The target is a VOC domain-containing protein from Oceanobacillus.

Target sequence: MQFHHIAIEVTDLERSQKFYQLMFDLDVEQYLTFMDEQIVFLKRKEWRLELIQPSSPPSHSPHVHICFQVNNMKETIIYLKSLQIVPIEGPYEISNGWKSIFYEGPDQEIIELLQIKNM

Starting minibinder sequence: NNNMTLEEKIEIAGFASAVLSMAAGAEVAAAKTQEEKEKIVKRFIKQFSLVASNIFEDGGKETEKEFLKAFSEEMEKLLQ

A model of the two together, with the target as the first chain:
Amino acid sequence: MQFHHIAIEVTDLERSQKFYQLMFDLDVEQYLTFMDEQIVFLKRKEWRLELIQPSSPPSHSPHVHICFQVNNMKETIIYLKSLQIVPIEGPYEISNGWKSIFYEGPDQEIIELLQIKNM
Amino acid sequence: NNNMTLEEKIEIAGFASAVLSMAAGAEVAAAKTQEEKEKIVKRFIKQFSLVASNIFEDGGKETEKEFLKAFSEEMEKLLQ
């Protein structure tokens, strides 16, 4: 399991992108659309910031999550289930071949697990 | 993780700390009650602790402790 990115929901993707690129000296890695959300990944070296503009107005839910890369999504899900830890959302298959799943910690922290292995 | 130098770990942990501190500040500023602010701060401390634990899993545990202390102090300032 390896830290991959932090994600932040924003109201105006272009405005937030300019702010975070300037503040942290980040480059655009890629743009994505997922479930009608507009997404940009900003990167410097080995760390990433994901900015997400939702299609709907913001909710009361946490607007930030952390993401860790895993080598094997299926094995990780099985292992966590053996510990009575079940996902709150997913698993999802992303159009770029990524697999994603979301968990909730005991203090409502949102944790994404991501497999980017191209198999 | 396994291939990172301590200097690289510090850079990544510093980035995560800065981003999570700013996000926490924004959420706390929008919160309406002290109870909501306390829940937000607790969540961000947990989020940063998970990231830091992963970054320093294979070395630099004293540096990890320093990051956790500094981040927690920043979070407590948001409640004041």
């Amino acid at each position: 399991m390896q830290f991959h990115h932090i994600a932040i929901e924003v109201t105006d993707l272009e405005r937030s992108q300019k702010f975070y690129q300037l503040m942290f000296d980040l480059d655009v890695e890629q743009y994505l659309t997922f479930m009608d959300e507009q997404i940009v990944f900003l990167k410097r070296k080995e760390w990433r910031l994901e900015l997400i503009q939702p299609s709907s107005p913001p909710s009361h839910s946490p607007h930030v999550h952390i993401c860790f890369q895993v080598n094997n999504m299926k094995e990780t899900i099985i292992y966590l289930k053996s510990l009575q830890i079940v996902p709150i959302e997913g698993p999802y298959e992303i159009s770029n071949g990524w697999k994603s799943i979301f968990y909730e910690g005991p203090d409502q922290e949102i944790i994404e697990l991501l497999q980017i292995k191209n198999m | 993780n396994n291939n990172m130098t301590l200097e690289e770990k510090i850079e990544i942990a510093g980035f995560a700390s800065a981003v999570l501190s700013m996000a926490a500040g924004a959420e706390v500023a929008a919160a309406k009650t002290q109870e909501e602010k306390e829940k937000i701060v607790k969540r961000f401390i947990k989020q940063f602790s998970l990231v830091a634990s992963n970054i320093f899993e294979d070395g630099g545990k004293e540096t990890e402790k320093e990051f956790l202390k500094a981040f927690s102090e920043e979070m407590e300032k948001l409640l004041q």

All structures, and all verdicts on whether an edit strengthened, weakened or preserved binding, were computed rather than measured.

The first variant, A16L+V19K in the binder's first helix, had far weaker predicted binding than the starting design and could not be placed reliably on the target. V19 had rested against target I6, I8 and F24, while A16 had only grazed I6. Burying a lysine among those nonpolar side chains was probably costly, though the larger leucine may also have crowded the site.

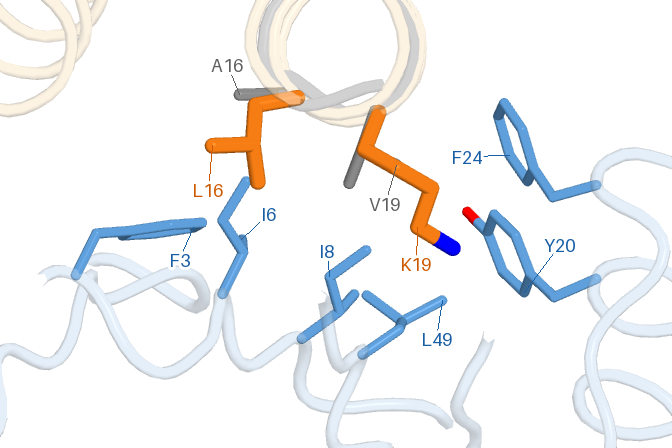
V19K and A16L are laid onto the earlier pose near target I6, I8 and F24, with old side chains gray, new ones orange and target residues blue. Here and below, any dashes link polar atoms that lie close in one sampled model; the text goes by what most predictions agree on, which may be fewer bonds.

With A23I+L50Q+E57I, predicted binding was also sharply reduced, and no dependable pose emerged. L50, in the binder's second helix, had packed against target I66 and I111, whereas A23 and loop residue E57 had hardly reached the target. A polar amide facing two isoleucines was a plausible cause, although it was not tested alone.

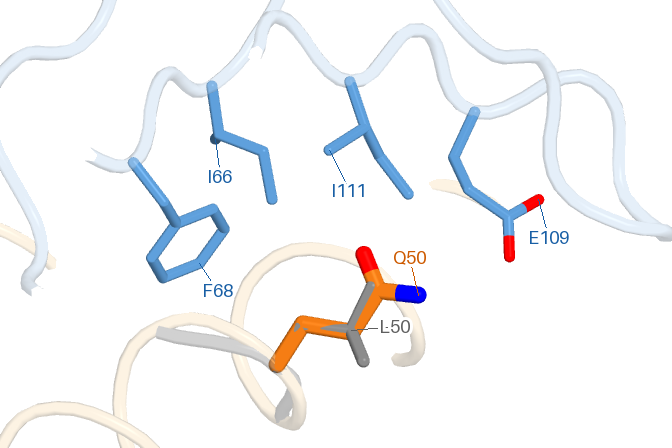
L50Q is overlaid on the earlier pose beside target I66, F68, E109 and I111.

K46A+V51I, both in the second helix, improved predicted binding. Binder position 46 gave up a salt bridge to target D107 and lay against target E109 instead. I51 kept the valine's contacts with target F3 and I66 and also reached I6, suggesting that its extra carbon filled spare hydrophobic space. This variant became the running best.

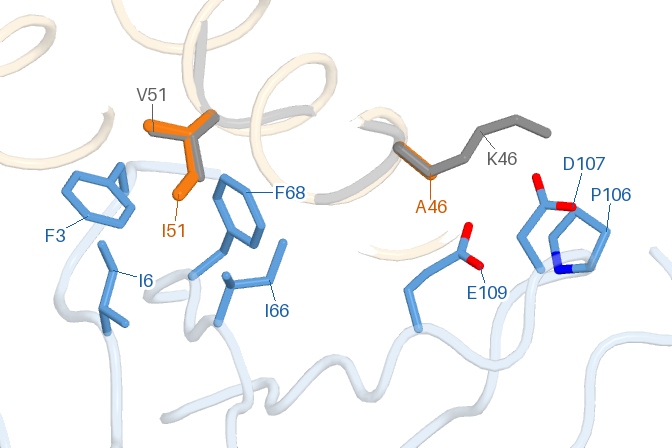
V51I and K46A are shown with target F3, I6, I66, D107 and E109.

E27M+N54Q weakened predicted binding. N54, in the binder's second helix, had hydrogen-bonded to the backbone of both target M1 and F3, and the longer glutamine kept only the bond to F3. Binder M27 settled against target P62, while binder Q47 lost its hydrogen bond to the target's V64 backbone. Asparagine's shorter reach may have suited the target's N-terminus better.

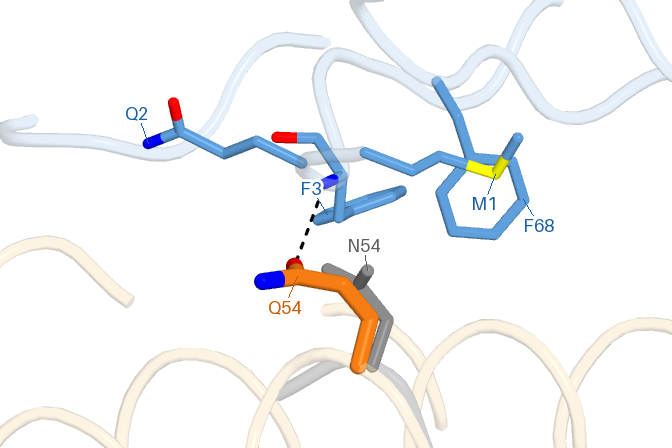
N54Q is shown beside target M1, Q2, F3 and F68.

The modelled interface improved with I12L+K42N+A46S. In the binder's first helix, L12 retained target F3 and W47 and added E46. In the second, S46 formed a hydrogen bond to target E109, which alanine's side chain could not do, while N42 gave up the lysine's salt bridge to target D107. The new contacts may have outweighed that loss, and all three edits entered the running best.

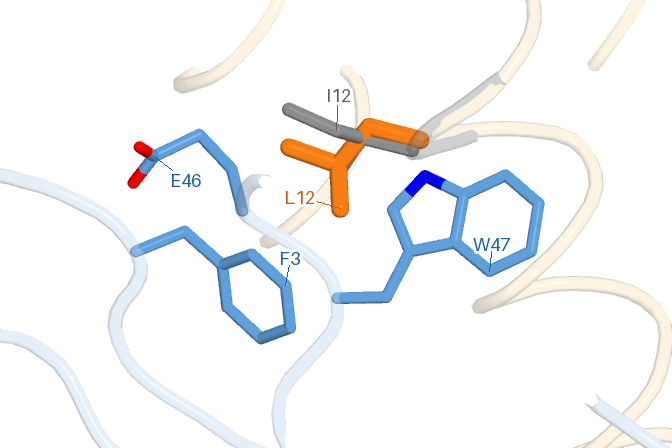
I12L is shown with target F3, E46 and W47.

L50I+N54L was predicted to be very harmful, leaving the binder's placement uncertain. Leucine at binder position 54 could not supply the side-chain hydrogen bonds to target M1 and F3. Isoleucine at 50 remained nonpolar, but its branch near the backbone may have fitted poorly where leucine had met target I66, F68 and I111.

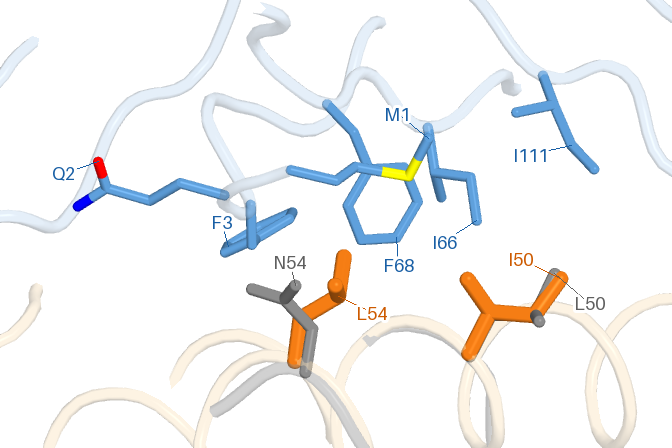
N54L and L50I are laid onto the earlier pose among target M1, F3, I66, F68 and I111.

Predicted binding fell steeply with M4N+N54W. Binder W54 still lay against target Q2, F3 and F68, but both backbone hydrogen bonds disappeared. Binder L12 also lost target F3 and E46, and binder F15 lost target R48. Since M4, in the binder's opening loop, had merely brushed target E46, the bulky tryptophan was the likelier cause.

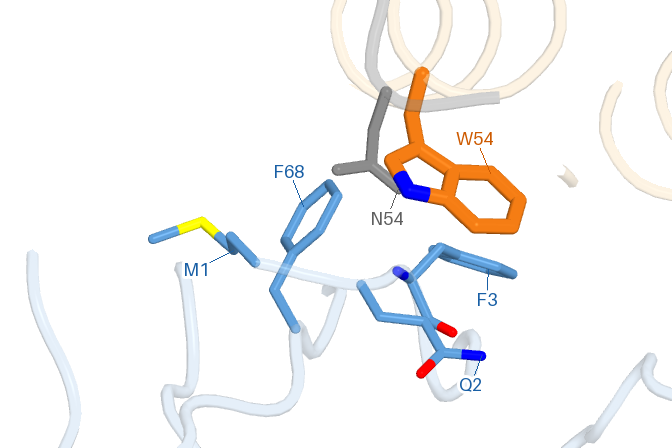
N54W is shown against target M1, Q2, F3 and F68.

N1R+F44A+L50M+I51E gave much weaker predicted binding and no trustworthy pose. Binder N1 had touched target Q2, F44 had covered target V64, and L50 and I51 had shared the hydrophobic surface around target I66. Removing an aromatic ring and placing a carboxylate near target F3, I6 and I66 were both plausible penalties, but the four edits could not be separated.

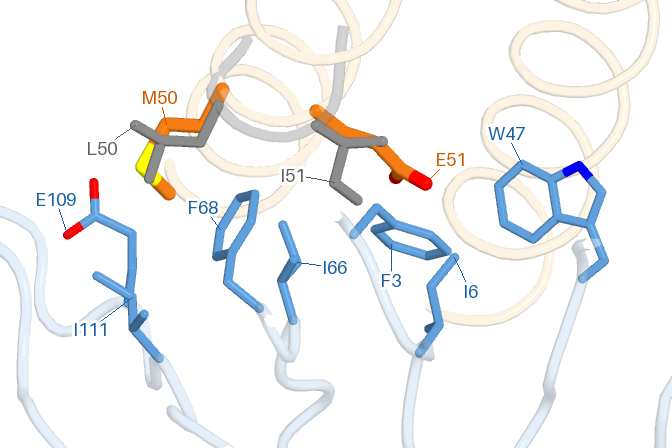
I51E and L50M are shown with target F3, I6, I66, F68 and I111.

The modelled interface deteriorated badly with E11A+A16E, and the binder's position became unreliable. In the first helix, E11 had formed a salt bridge with target K45 and leaned on target W47. Alanine could not make that ion pair, and glutamate at binder position 16 probably put a charge close to nonpolar target I6.

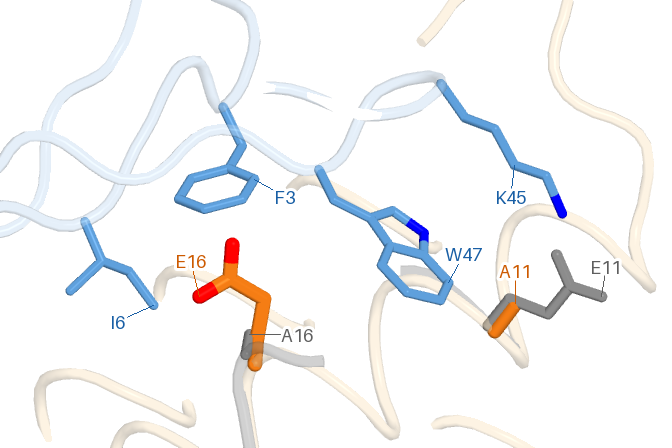
E11A and A16E are overlaid on the earlier pose near target F3, I6, K45 and W47.

F15H+N54Q reduced predicted binding. H15, in the binder's first helix, kept target F24 and W47 but lost R48, and binder Q54 again bonded to the backbone of target F3 without M1. Binder E11 slipped off target W47. New contacts from binder M4 and V19 apparently did not make up for a smaller, more polar ring and a missing hydrogen bond.

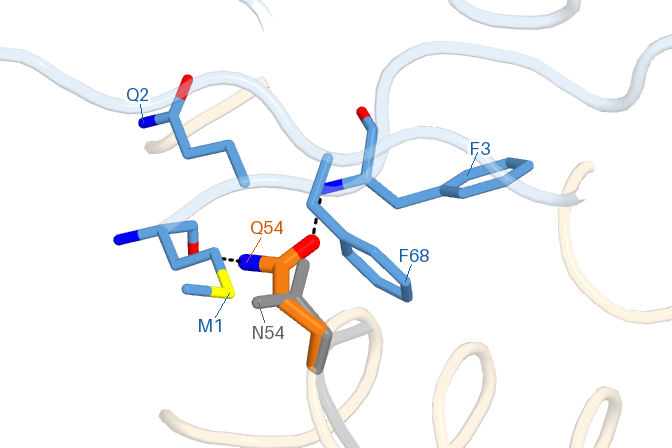
N54Q is drawn with target M1, Q2, F3 and F68.

L12I+S46K+I51V, which restored three starting residues, made predicted binding much weaker. Binder I12 lost target E46, and binder V51 lost target I6. Binder K46 regained its salt bridge to target D107 in place of the serine's hydrogen bond to E109. The result supported the earlier edits as a group and suggested that this salt bridge was worth little.

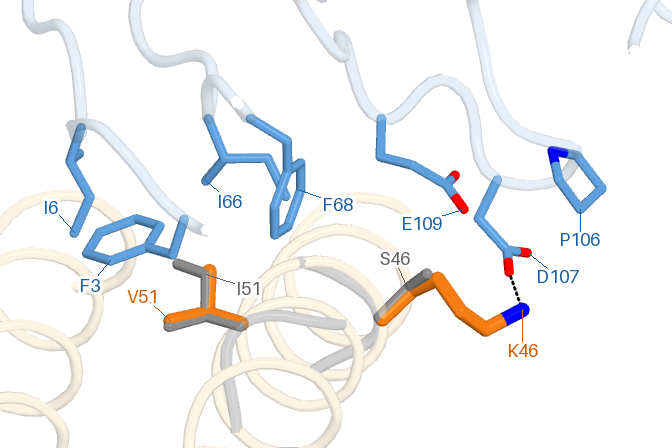
I51V and S46K are shown near target F3, I6, I66, D107 and E109.

Predicted binding was stronger with E27Q+A30Q, late in the binder's first helix. E27 had only skimmed target P62, H63 and V64, whereas Q27 hydrogen-bonded to the P62 backbone. An amide can donate to a backbone carbonyl and a carboxylate cannot, which may explain the gain. Binder Q30 added only a faint touch on target S61. The running best took on both edits.

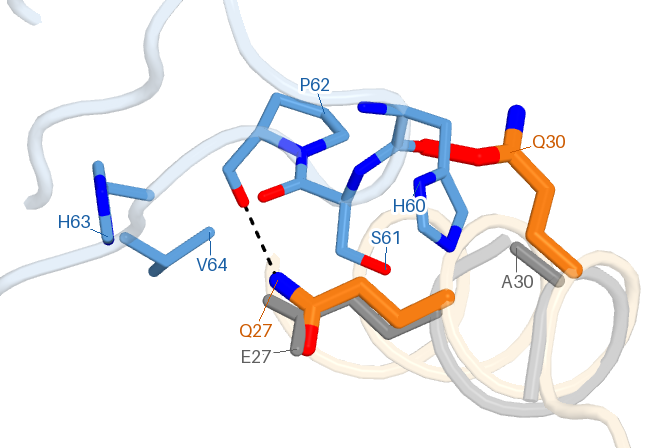
E27Q and A30Q are shown beside target residues H60 through V64.

F15L+N54Q greatly reduced predicted binding, and the resulting pose could not be trusted. Binder F15 had spanned target F24, W47 and R48, and N54 had held the backbone of target M1 and F3. Earlier variants with N54Q had fallen less far, hinting that losing the aromatic ring at 15 added to the damage, although their other residues also differed.

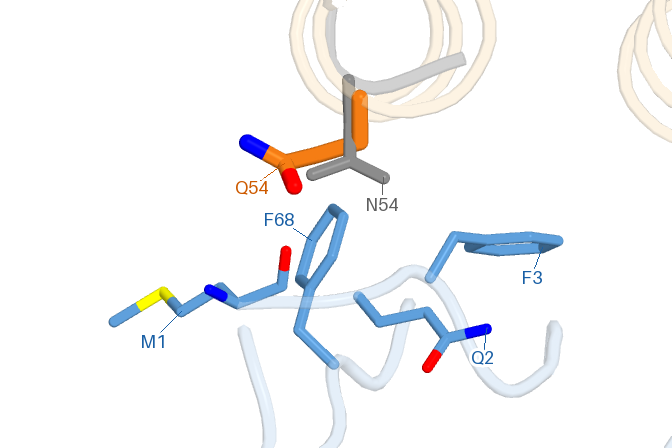
N54Q appears alongside target M1, Q2, F3 and F68.

N2Q+F15K+M22R+S46A was predicted to be harmful. Binder K15 stayed against target F24 and W47 but lost R48, while binder R22 scarcely reached target Y20 and M23, where methionine had packed. Binder A46 could not hydrogen-bond to target E109, binder E11 lost target K45 and W47, and binder position 2 lost a marginal contact. The new charges probably suited this largely nonpolar patch poorly, even though binder V19 gained contacts.

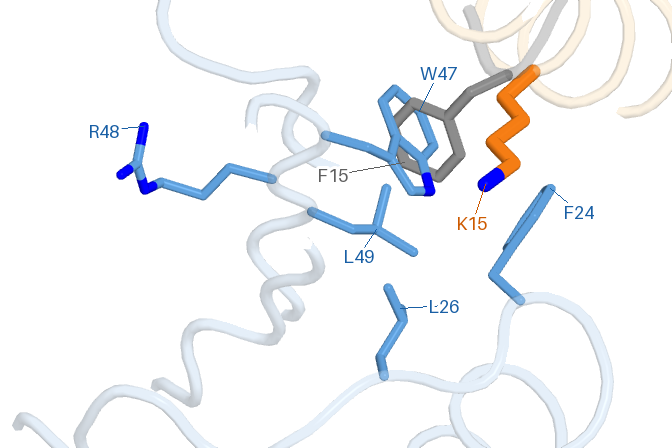
F15K is shown with target F24, L26, W47, R48 and L49.

With E11Q+L12A+M22V, predicted binding dropped sharply and no convincing pose was found. All three edits lay in the binder's first helix. Glutamine removed the charge that had paired with target K45, alanine shortened the side chain that had met target F3, E46 and W47, and valine had less reach toward target Y20 and M23. Any of these could have contributed.

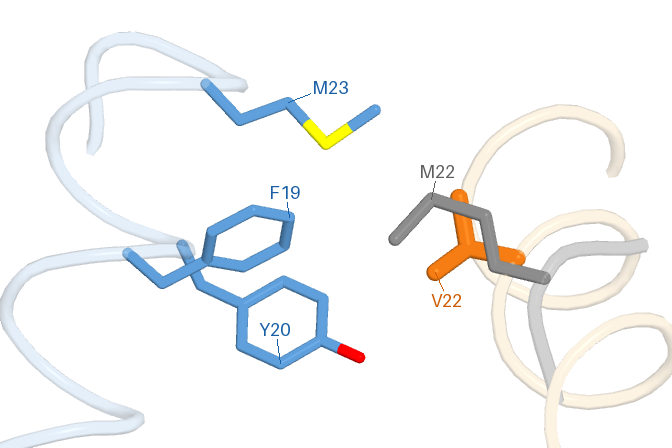
M22V is shown near target F19, Y20 and M23.

A23V+F44Y+Q47M+K77E improved predicted binding and became the running best. Binder V23 packed against target I8 and V64, where alanine had barely reached V64. Binder M47 traded a hydrogen bond to the target's V64 backbone for packing on that residue, while keeping target I66 and E109. Binder Y44 stayed on target V64, S46 switched its hydrogen bond from target E109 to D107, and E77, in the third helix, made no lasting contact. Fuller nonpolar coverage around target V64 was the likeliest benefit, though no edit was isolated.

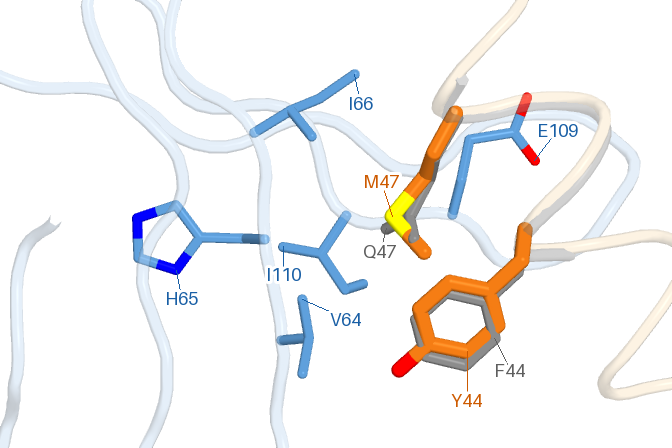
Q47M and F44Y are shown with target V64, H65, I66, E109 and I110.

That variant was the best overall, with a confidently modelled interface and far stronger predicted binding than the start. It carried I12L+A23V+E27Q+A30Q+K42N+F44Y+K46S+Q47M+V51I+K77E.

Final sequence: NNNMTLEEKIELAGFASAVLSMVAGAQVAQAKTQEEKEKIVNRYISMFSLIASNIFEDGGKETEKEFLKAFSEEMEELLQ

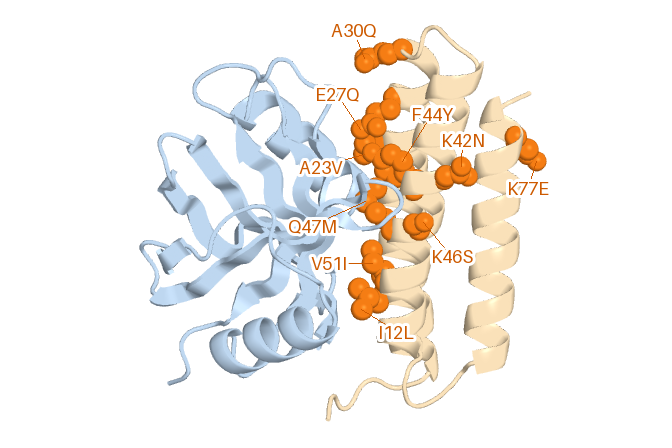
The whole final complex is shown with the target pale blue, the binder pale orange and side chains that differ from the start as orange spheres.

The predictions favored two binder helices covering the target's hydrophobic surface, although edits always came in groups, so preferences at single positions remain inferences. On the first helix, they favored L12 and aromatic F15 against target W47, nonpolar A18, V19 and L20 over target F24 and I6, M22 against target F19, Y20 and M23, and V23 between target I8 and V64. On the second, they favored Y44 and M47 on target V64, L50 on target I66 and I111, and I51 reaching target F3, I6 and I66.

Around that core, the preferred polar residues were binder E11 paired with target K45, Q27 bonded to the target's P62 backbone, a small serine at 46 near target D107 and E109, and N54 holding the backbone of target M1 and F3. The lysine salt bridges to target D107 appeared dispensable. The predictions argued against charged or polar side chains at binder positions 15, 19, 22, 50 and 51, enlarging A16, shrinking L12, neutralizing E11, and replacing N54, even with glutamine.